# Mutating an antibody Fv against a DUF2288 domain-containing protein

A protein surface that mixes oily side chains with charged ones poses a chemical problem: a binder must cover the nonpolar parts without stripping water from charges it cannot pair. Here that surface belongs to a DUF2288 domain-containing protein from Gammaproteobacteria, and the binder is an antibody Fv. All structures and binding effects come from computer models, and none is measured.

Target sequence: MTDETPVPEDTVRSKIVSETAKVGWRELMREFAGGRTLMVHSELDVIEVAYQLHMDNAALVALWLKADEVRPVSDDEAGLWYEGDRLVWASVVKPWVLVQLAE

Starting Fv: VH: QVQLVQSGAEVKKPGASVKVSCRASGYTFIFDTDSWVRQAPGQGLEWMGWILPIFGFIDYSQKLQGRVTMTTDTSTNTVYMELRTLQSDDTAVYYCARHNGSGSRSDYDYGTNVWGQGTTVTVSS VL: DVVMTQSPLSLPVTLGQPASISCRSSQSLTLSNKITFLNWFQQGPGQSPRRLIYKGSNRSSGVPDRFSGSGSGTDFTLKISRVEAEDVGVYYCMQDLLDPYTFGGGTKVEIK

Structure prediction before any mutation:
């Protein structure tokens, strides 16, 4: 017997939603400097990406990386976002912060 | 500038193991997928597997499952590929390759793909 | 396994003329989001492979614009608009959508 029954899917997604916030990019400079910020392409659902990364879905995460849909925030784009203090959706999947420009 | 430098050629007997190293220079390989590909003499390319150290993900070709192990040493920016229970048809040049070419904050160039110089492994009795 | 079929197997070319290599996969490499998991590599004599094209049509860094990739689904083409002497070697298509990732059999390009 064990109470290590997996957390239901909708509970995990709800927790991710509750931990996702819109912030100015300048507030994430410590995370960026530490190499922990991941850009999520605008066509993806940042909540779904966070969920799949949380679930260690290696195949799907690898596909997103190969597709350039999830990747580290580059120095160039970080500089541009800093200059304008762009708003981003930020979702934490420890140790990562997933970011997606909030249009 | 990213370079991948592999360990030197190996001659092995059937049943032995070989461990090939692949060291990246010029940056940390945190976000890169490191693949291993081999090429038997006069033959085409065969994918062996990949490792993505930052997430701890590893995927081996099912043909080689159980015989291959890939590991990393992030302190030296090195990936290792070990192939066990060698047979003569494992004679090949073994390449490491880094997909999307960047683990550096200053150089996220997703169009970059870098290959090591190759390591010849000869398995003979 | 996804079978990758290249044609032709051998392609003698004339310097300065165009060349074209075909690759066909046994199943679609293009997902519903339109991303295509098809790559092209070139391997010169005695050299390591280098990637020319990724995601079906994107040139890798440092690859001359005379190389172009096209196609989607199961049919793909690599074109060289004007062949140069350095373009000799074996060209491989490769899919990286499904394990095991698989290469085509190769197309040997040589100057006639």

Numbering is sequential along each chain. Binder residues are marked VH or VL, and unmarked residues belong to the target. Each mutant is built on and compared with the baseline, the best design so far. The first baseline is the starting Fv, which has no reliably modelled binding position.

## 1. CDR-H2 and CDR-H3

The combined VH Phe55Asp and VH Tyr110Thr change seems to hurt predicted binding. Two aromatic rings give way to small polar groups, one of them charged. Neither design docks convincingly, so no contact can explain the result.

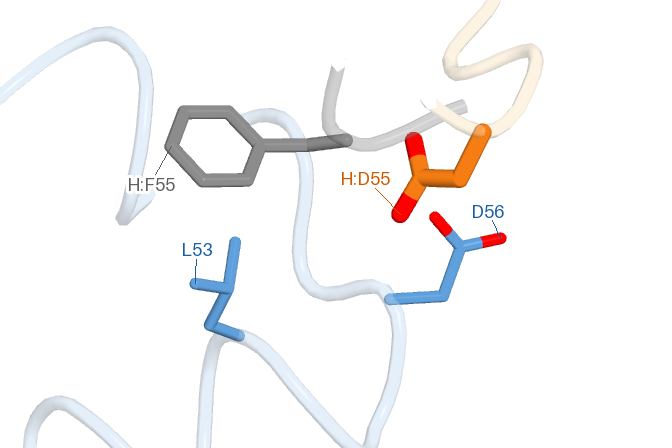
VH Phe55Asp with target Leu53 and Asp56, the old binder overlaid on the new pose (old side chain gray, new orange, target residues blue). The close-ups each come from a single predicted structure, whose polar contacts are dashed; the description keeps to bonds found in a majority of the models.

## 2. CDR-H2 and CDR-L1

VH Leu52Gly with VL Phe37Val seems to diminish predicted affinity. Both mutations remove nonpolar surface, and glycine may also loosen its loop. The placement remains too uncertain to give a cause.

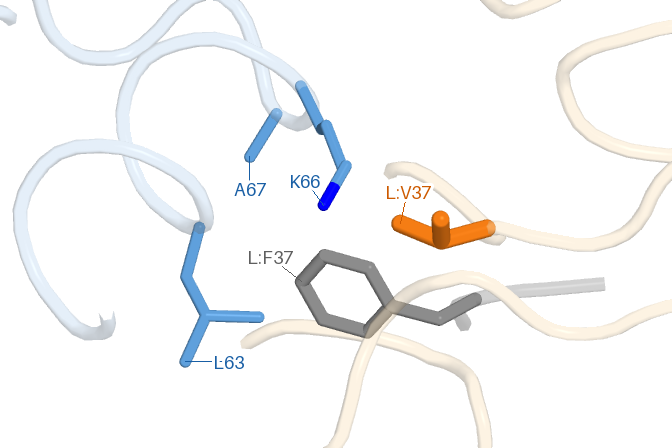
VL Phe37Val with target Leu63, Lys66 and Ala67.

## 3. CDR-H1 and CDR-L3

It would seem that VH Phe31Leu with VL Tyr101Glu leaves computed affinity lower. One ring becomes aliphatic and the other acidic, again without a dependable complex to interpret.

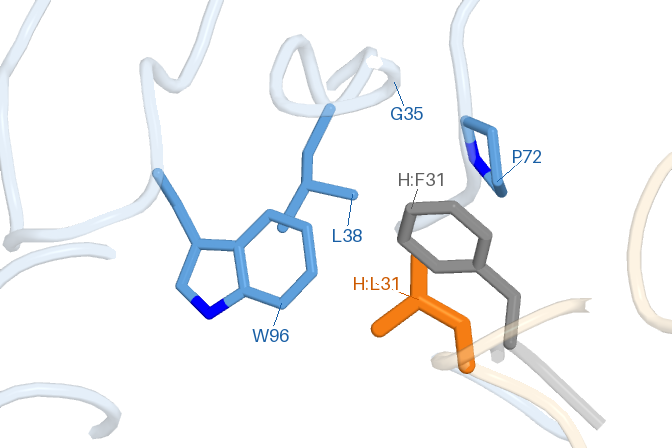
VH Phe31Leu with target Gly35, Leu38, Pro72 and Trp96.

## 4. CDR-H1 and CDR-H3

The VH Phe31Gly and VH Arg105Met change appears to hurt modelled binding. It removes a ring and a positive charge, but with docking still unresolved, neither loss can be singled out. The starting Fv remains the baseline.

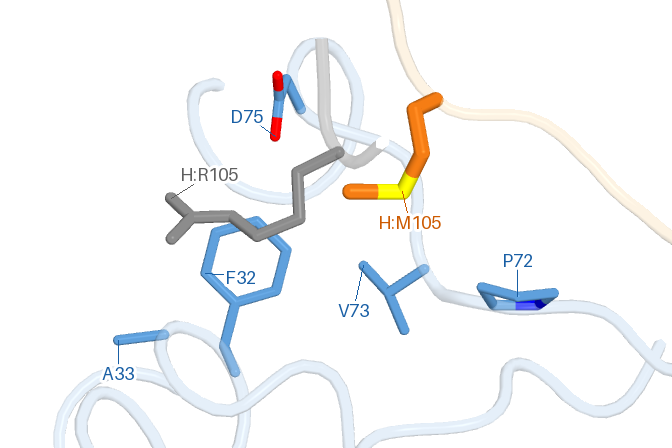
VH Arg105Met with target Phe32, Ala33, Pro72, Val73 and Asp75.

## 5. CDR-H1 and CDR-H3

VH Phe29Tyr with VH Gly101Leu seems to enhance predicted affinity, and the mutant becomes the baseline. A defined complex now emerges. VH Leu101 rests against the helical residues Leu65 and Lys66, while VH Tyr29 only grazes Pro72. Leucine plausibly supplies a nonpolar contact that glycine cannot, although the two mutations are not tested separately.

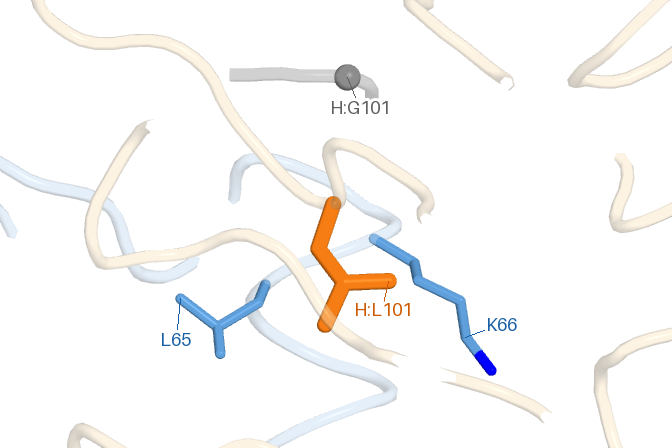
VH Gly101Leu with target Leu65 and Lys66, the old binder overlaid on the new pose.

## 6. CDR-H2 and CDR-L1

It would seem that VH Phe55Ser with VL Ile35Val leaves expected affinity lower. In the baseline, VH Phe55 nestles among Leu38, Leu53, Leu65 and Trp96, and VL Ile35 touches Ala67. The mutant no longer docks reliably. Serine is probably too small and polar for that hydrophobic cluster, as aspartate may be in mutant 1, though the shorter valine could also contribute.

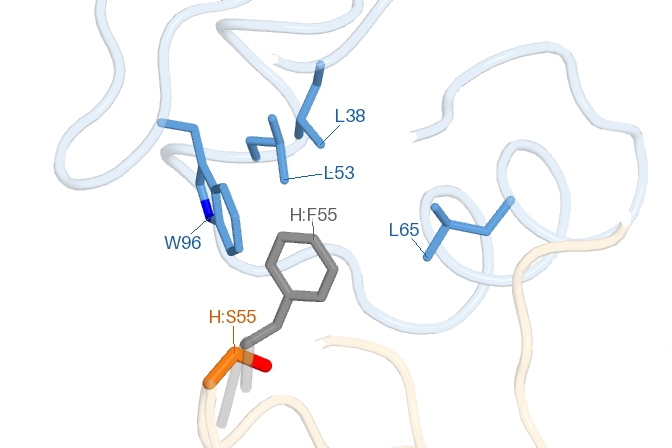
VH Phe55Ser with target Leu38, Leu53, Leu65 and Trp96.

## 7. CDR-H3 and CDR-L3

The fourfold change of VH Leu101Tyr, VH Ser106Asp, VH Asp107Phe and VL Tyr101Glu seems to do little to predicted binding and is not kept. VH Tyr101 covers Leu65 and Lys66 as leucine does. VH position 106 loses a faint contact with Asp76, and VH position 107 has no stable partner in either form. VL Glu101 replaces a hydrogen bond to Lys66 with a salt bridge.

Elsewhere, VH Phe55 trades Leu65 for Val61, VH Tyr110 reaches Asp68 and VL Ile35 reaches Glu69, while VL Lys55 loses its hydrogen bond to the Lys66 backbone. These gains and losses may cancel.

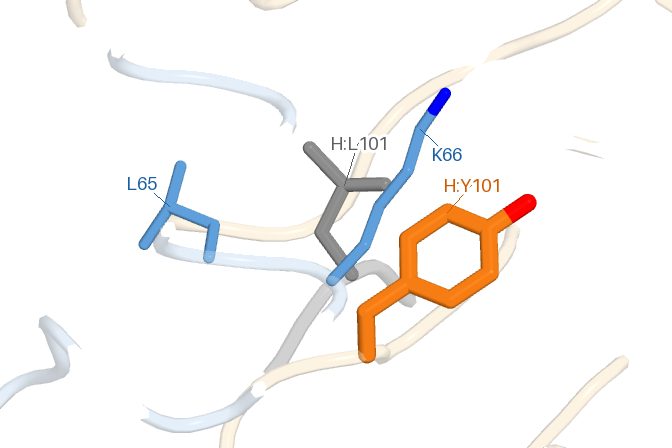
VH Leu101Tyr with target Leu65 and Lys66.

## 8. CDR-H1 and CDR-H2

VH Tyr29Trp with VH Phe57Lys seems to diminish predicted affinity sharply. In the baseline, VH Tyr29 just reaches Pro72 and VH Phe57 lies across Asp56, Ala58 and Val61. The mutant has no dependable placement. Although lysine could in principle pair with Asp56, it likely replaces the ring poorly over alanine and valine. The bulkier tryptophan may share the blame.

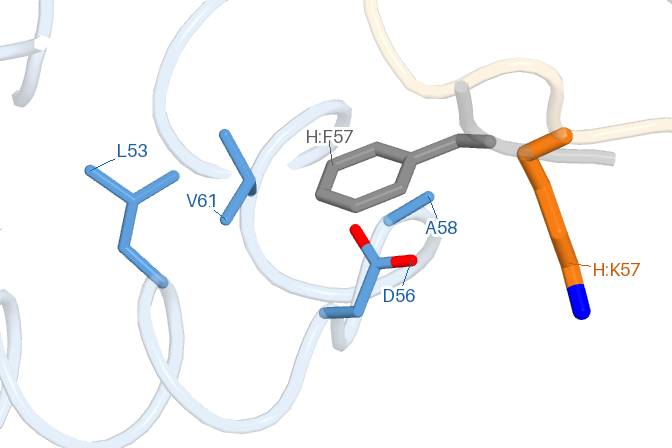
VH Phe57Lys with target Leu53, Asp56, Ala58 and Val61.

## 9. CDR-H2 and CDR-L1

It would seem that VH Phe57Tyr with VL Leu31Phe leaves computed affinity higher, and both mutations enter the baseline. VH Tyr57 keeps a ring on Ala58 and Val61 but loses contact with Asp56. Where VL Leu31 meets only Leu63, phenylalanine spans Leu60, Leu63, Trp64 and Ala67. This wider coverage of nonpolar surface is the likelier source of the gain.

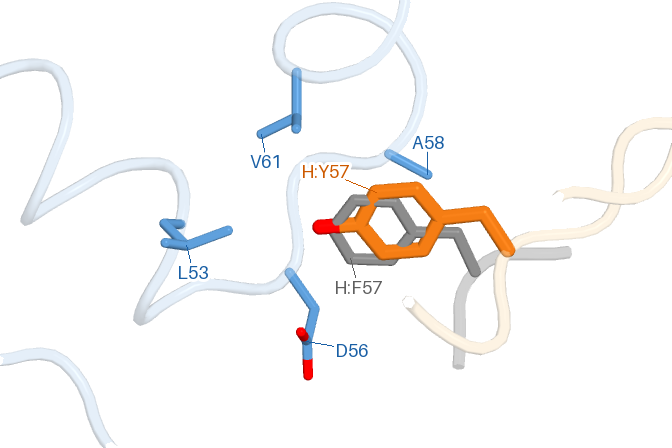
VH Phe57Tyr with target Leu53, Asp56, Ala58 and Val61.

## 10. CDR-H1 and CDR-H3

The VH Phe31Leu and VH Ser102Met change seems to hurt modelled binding. VH Phe31 contacts Leu38, Pro72 and Trp96, whereas leucine keeps Pro72 and turns to Leu65. VH Ser102 brushes Leu65, Asp68 and Arg71, whereas methionine settles on Pro72. VH Ile30 picks up Trp96, but this may not make up for the ring, which mutants 3 and 4 also lack.

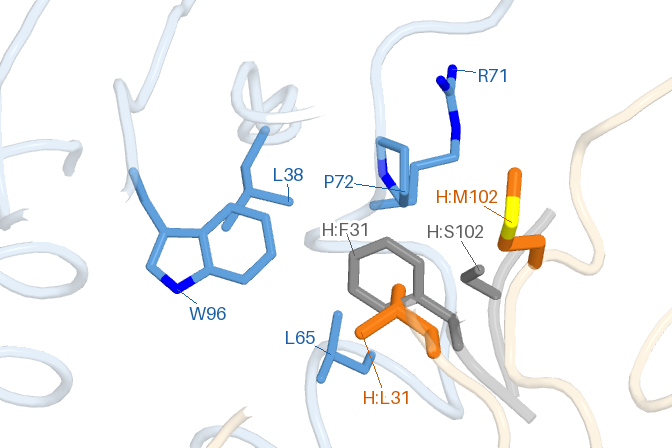
VH Phe31Leu and VH Ser102Met with target Leu38, Leu65, Arg71, Pro72 and Trp96.

## 11. CDR-H1 and CDR-H3

VH Thr28Ile with VH Ser104Thr seems to leave predicted affinity intact, and the baseline stands. VH position 28 makes no lasting contact with either side chain. VH position 104 exchanges marginal contacts with Asp68 and Arg71 for packing against Ser74. Both positions appear peripheral.

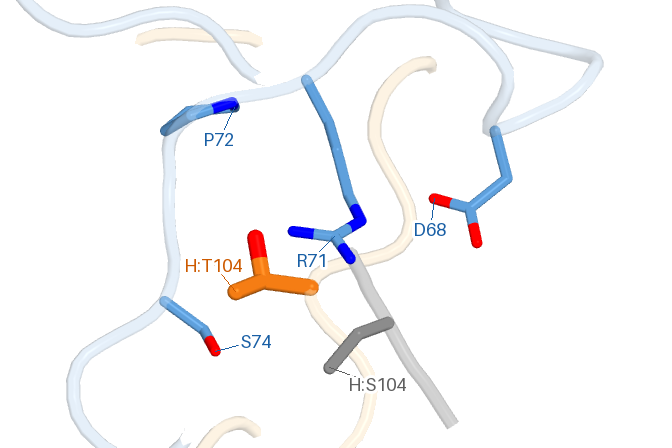
VH Ser104Thr with target Asp68, Arg71, Pro72 and Ser74.

## 12. CDR-H3 and CDR-L1

It would seem that VH Ser106Asp with VL Asn33Asp leaves expected affinity about where it was, and the mutant is set aside. VH Ser106 skims Asp76, so aspartate brings two negative charges close together. Water may screen the repulsion. VL position 33 stays clear of the target in both forms.

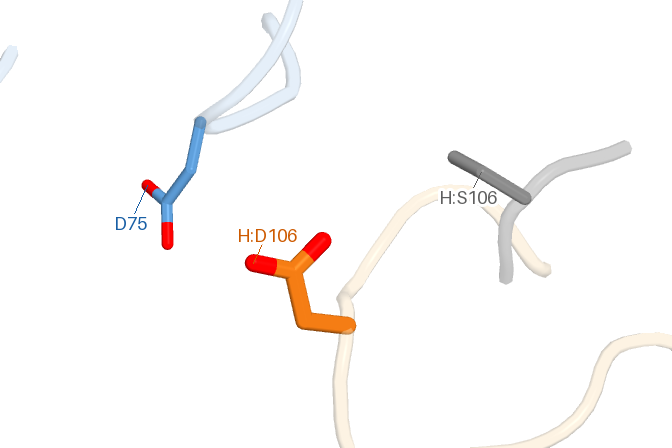
VH Ser106Asp with target Asp75, the old binder overlaid on the new pose.

## 13. CDR-H2, CDR-H3 and CDR-L1

The change combining VH Trp50Leu, VH Ser102Leu, VL Asn33Ser and VL Phe37Tyr seems to hurt predicted binding badly. In the baseline, VH Trp50 covers Ala62 and VL Phe37 lies against Leu63, Lys66 and Ala67. VH Ser102 makes only light contacts and VL Asn33 no steady ones. The mutant cannot be placed with confidence. Shrinking one ring and adding a hydroxyl to the other could each disturb packing on the helix, but four mutations obscure the cause.

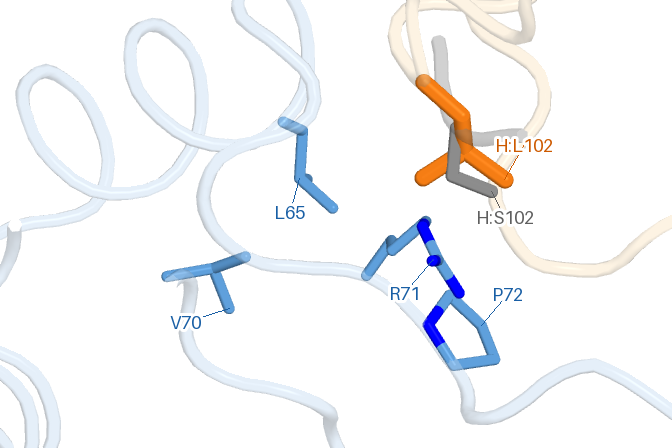
VH Ser102Leu with target Leu65, Val70, Arg71 and Pro72.

## 14. CDR-H2 and CDR-L1

VH Ile54Thr, VH Tyr57Phe, VL Phe31Tyr and VL Asn33Asp together seem to enhance predicted affinity, and all are carried forward. VH Thr54 keeps isoleucine's contact with Trp96, which VH Ile30 now joins. The restored VH Phe57 regains Asp56 alongside Ala58 and Val61. VL Tyr31 gives up Leu60 and Trp64, retains Leu63 and Ala67, and forms a hydrogen bond to Glu69. VL Asp33 has no partner. The new hydrogen bond is one candidate for the gain, but this mutant does not isolate it.

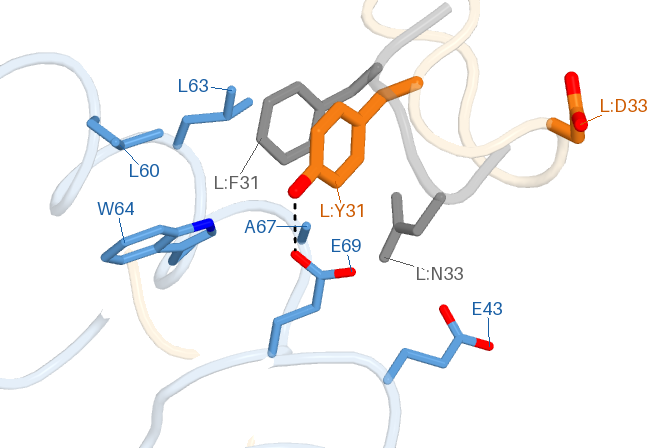
VL Phe31Tyr and VL Asn33Asp with target Glu43, Leu60, Leu63, Trp64, Ala67 and Glu69.

## 15. CDR-H3 and CDR-L3

It would seem that VH His99Glu, VH Ser102Gly and VL Leu97Tyr leave computed affinity higher, giving a new baseline. VH position 99 has no stable target contact before or after. VH Gly102 still grazes Leu65 but drops serine's slight contacts with Arg71 and Pro72. VL Tyr97 sits on Leu63 as leucine does, and VH Phe31 loses Trp96. These contacts do not explain the improvement.

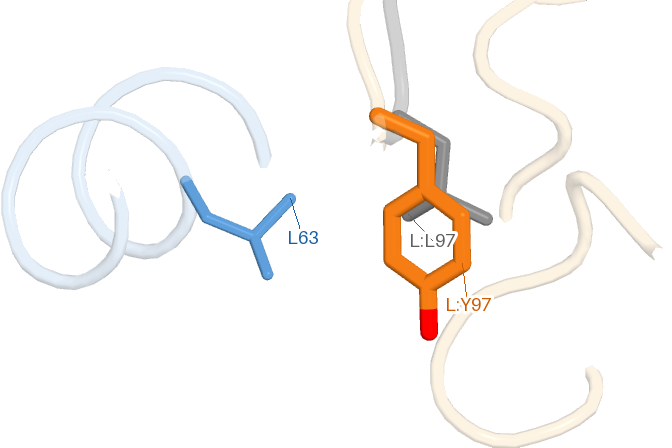
VL Leu97Tyr with target Leu63.

## 16. CDR-L1 and CDR-L3

The VL Phe37Gly and VL Tyr101Arg change seems to hurt modelled binding severely. Glycine replaces the ring's packing on Leu63, Lys66 and Ala67 with a trace of contact at Leu63. Arginine loses tyrosine's hydrogen bond to Lys66 and merely brushes Ala62.

VL Tyr31 also shifts to Leu60, abandoning Leu63, Ala67 and Glu69, while VH Arg105 approaches the like-charged Arg71. A new salt bridge from VH Glu99 to Lys66 does not compensate. The lost ring and the added positive charge probably unsettle the grip of VL on the helix.

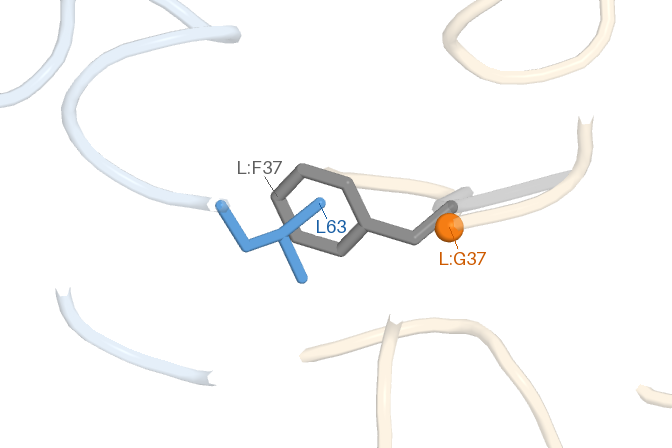
VL Phe37Gly with target Leu63, the old binder overlaid on the new pose.

## 17. CDR-H3 and CDR-L1

VH Ser104Thr with VL Tyr31Phe seems to leave predicted affinity intact and is not adopted. VH position 104 has no steady contact either way. VL Phe31 gives up the Glu69 hydrogen bond but recovers Leu60 and Trp64, and VH Phe31 regains Trp96. Either ring apparently serves, which argues against that hydrogen bond alone explaining mutant 14.

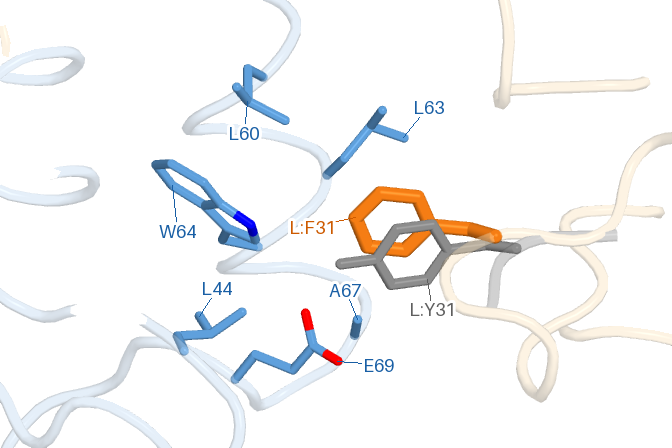
VL Tyr31Phe with target Leu44, Leu60, Leu63, Trp64, Ala67 and Glu69.

## 18. CDR-H1 and CDR-H3

It would seem that VH Ile30Trp with VH Gly102Ile leaves expected affinity roughly where it was, so the baseline stands. VH position 30 moves from Trp96 to Gly35, and VH Ile102 presses against Leu65 and Arg71, where glycine only grazes Leu65. Bulk at VH position 102 is therefore unlikely to account by itself for mutants 10 and 13.

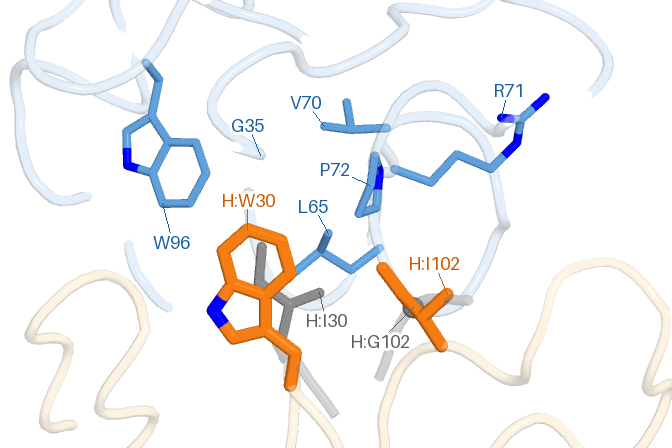
VH Ile30Trp and VH Gly102Ile with target Gly35, Leu65, Val70, Arg71, Pro72 and Trp96.

## What the target wants from a binder

Mutant 15 is the best design overall, with a confidently modelled interface and far better predicted binding than the start. It carries Phe29Tyr, Ile54Thr, His99Glu, Gly101Leu and Ser102Gly in VH, and Leu31Tyr, Asn33Asp and Leu97Tyr in VL.

Final Fv: VH: QVQLVQSGAEVKKPGASVKVSCRASGYTYIFDTDSWVRQAPGQGLEWMGWILPTFGFIDYSQKLQGRVTMTTDTSTNTVYMELRTLQSDDTAVYYCARENLGGSRSDYDYGTNVWGQGTTVTVSS VL: DVVMTQSPLSLPVTLGQPASISCRSSQSLTYSDKITFLNWFQQGPGQSPRRLIYKGSNRSSGVPDRFSGSGSGTDFTLKISRVEAEDVGVYYCMQDYLDPYTFGGGTKVEIK

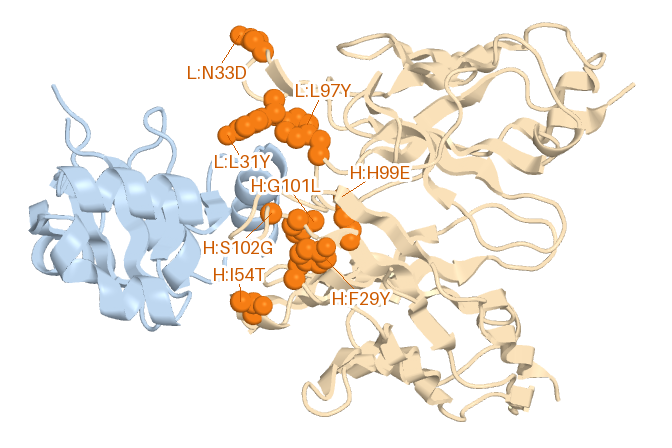
The final complex, with the target pale blue, the binder pale orange and side chains that differ from the start as orange spheres.

The predictions favor broad, largely aromatic coverage of the helix running from Ala58 to Ala67 and of the neighbouring strand residues Leu38, Pro72 and Trp96. VH Phe31 and VH Phe55 share the hydrophobic patch around Leu38 and Leu65, with VH Ile30 and VH Thr54 on Trp96. VH Trp50 covers Ala58 and Ala62, and VH position 57 takes phenylalanine or tyrosine over Ala58 and Val61. Leucine or tyrosine suits VH position 101, against Leu65 and Lys66. Around Leu63 and Ala67, the models favor phenylalanine at VL position 37 and phenylalanine or tyrosine at VL position 31, supported by VL Ile35 and VL Tyr97.

Lys66 is the polar centre of the modelled interface. It forms a salt bridge with VL Asp96 and hydrogen bonds with VL Tyr101 and, through its backbone, VL Lys55. At the edges, VH Arg105 pairs with Asp75 and VL Lys34 with Glu43.

Because mutations come in groups, individual effects remain inferences. The predictions disfavor small or polar replacements for VH Phe55, loss of the ring at VH position 31, replacement of VL Phe37, and positive charge at VH position 57 or VL position 101. They offer little reward for added bulk at peripheral sites such as VH positions 28 and 104.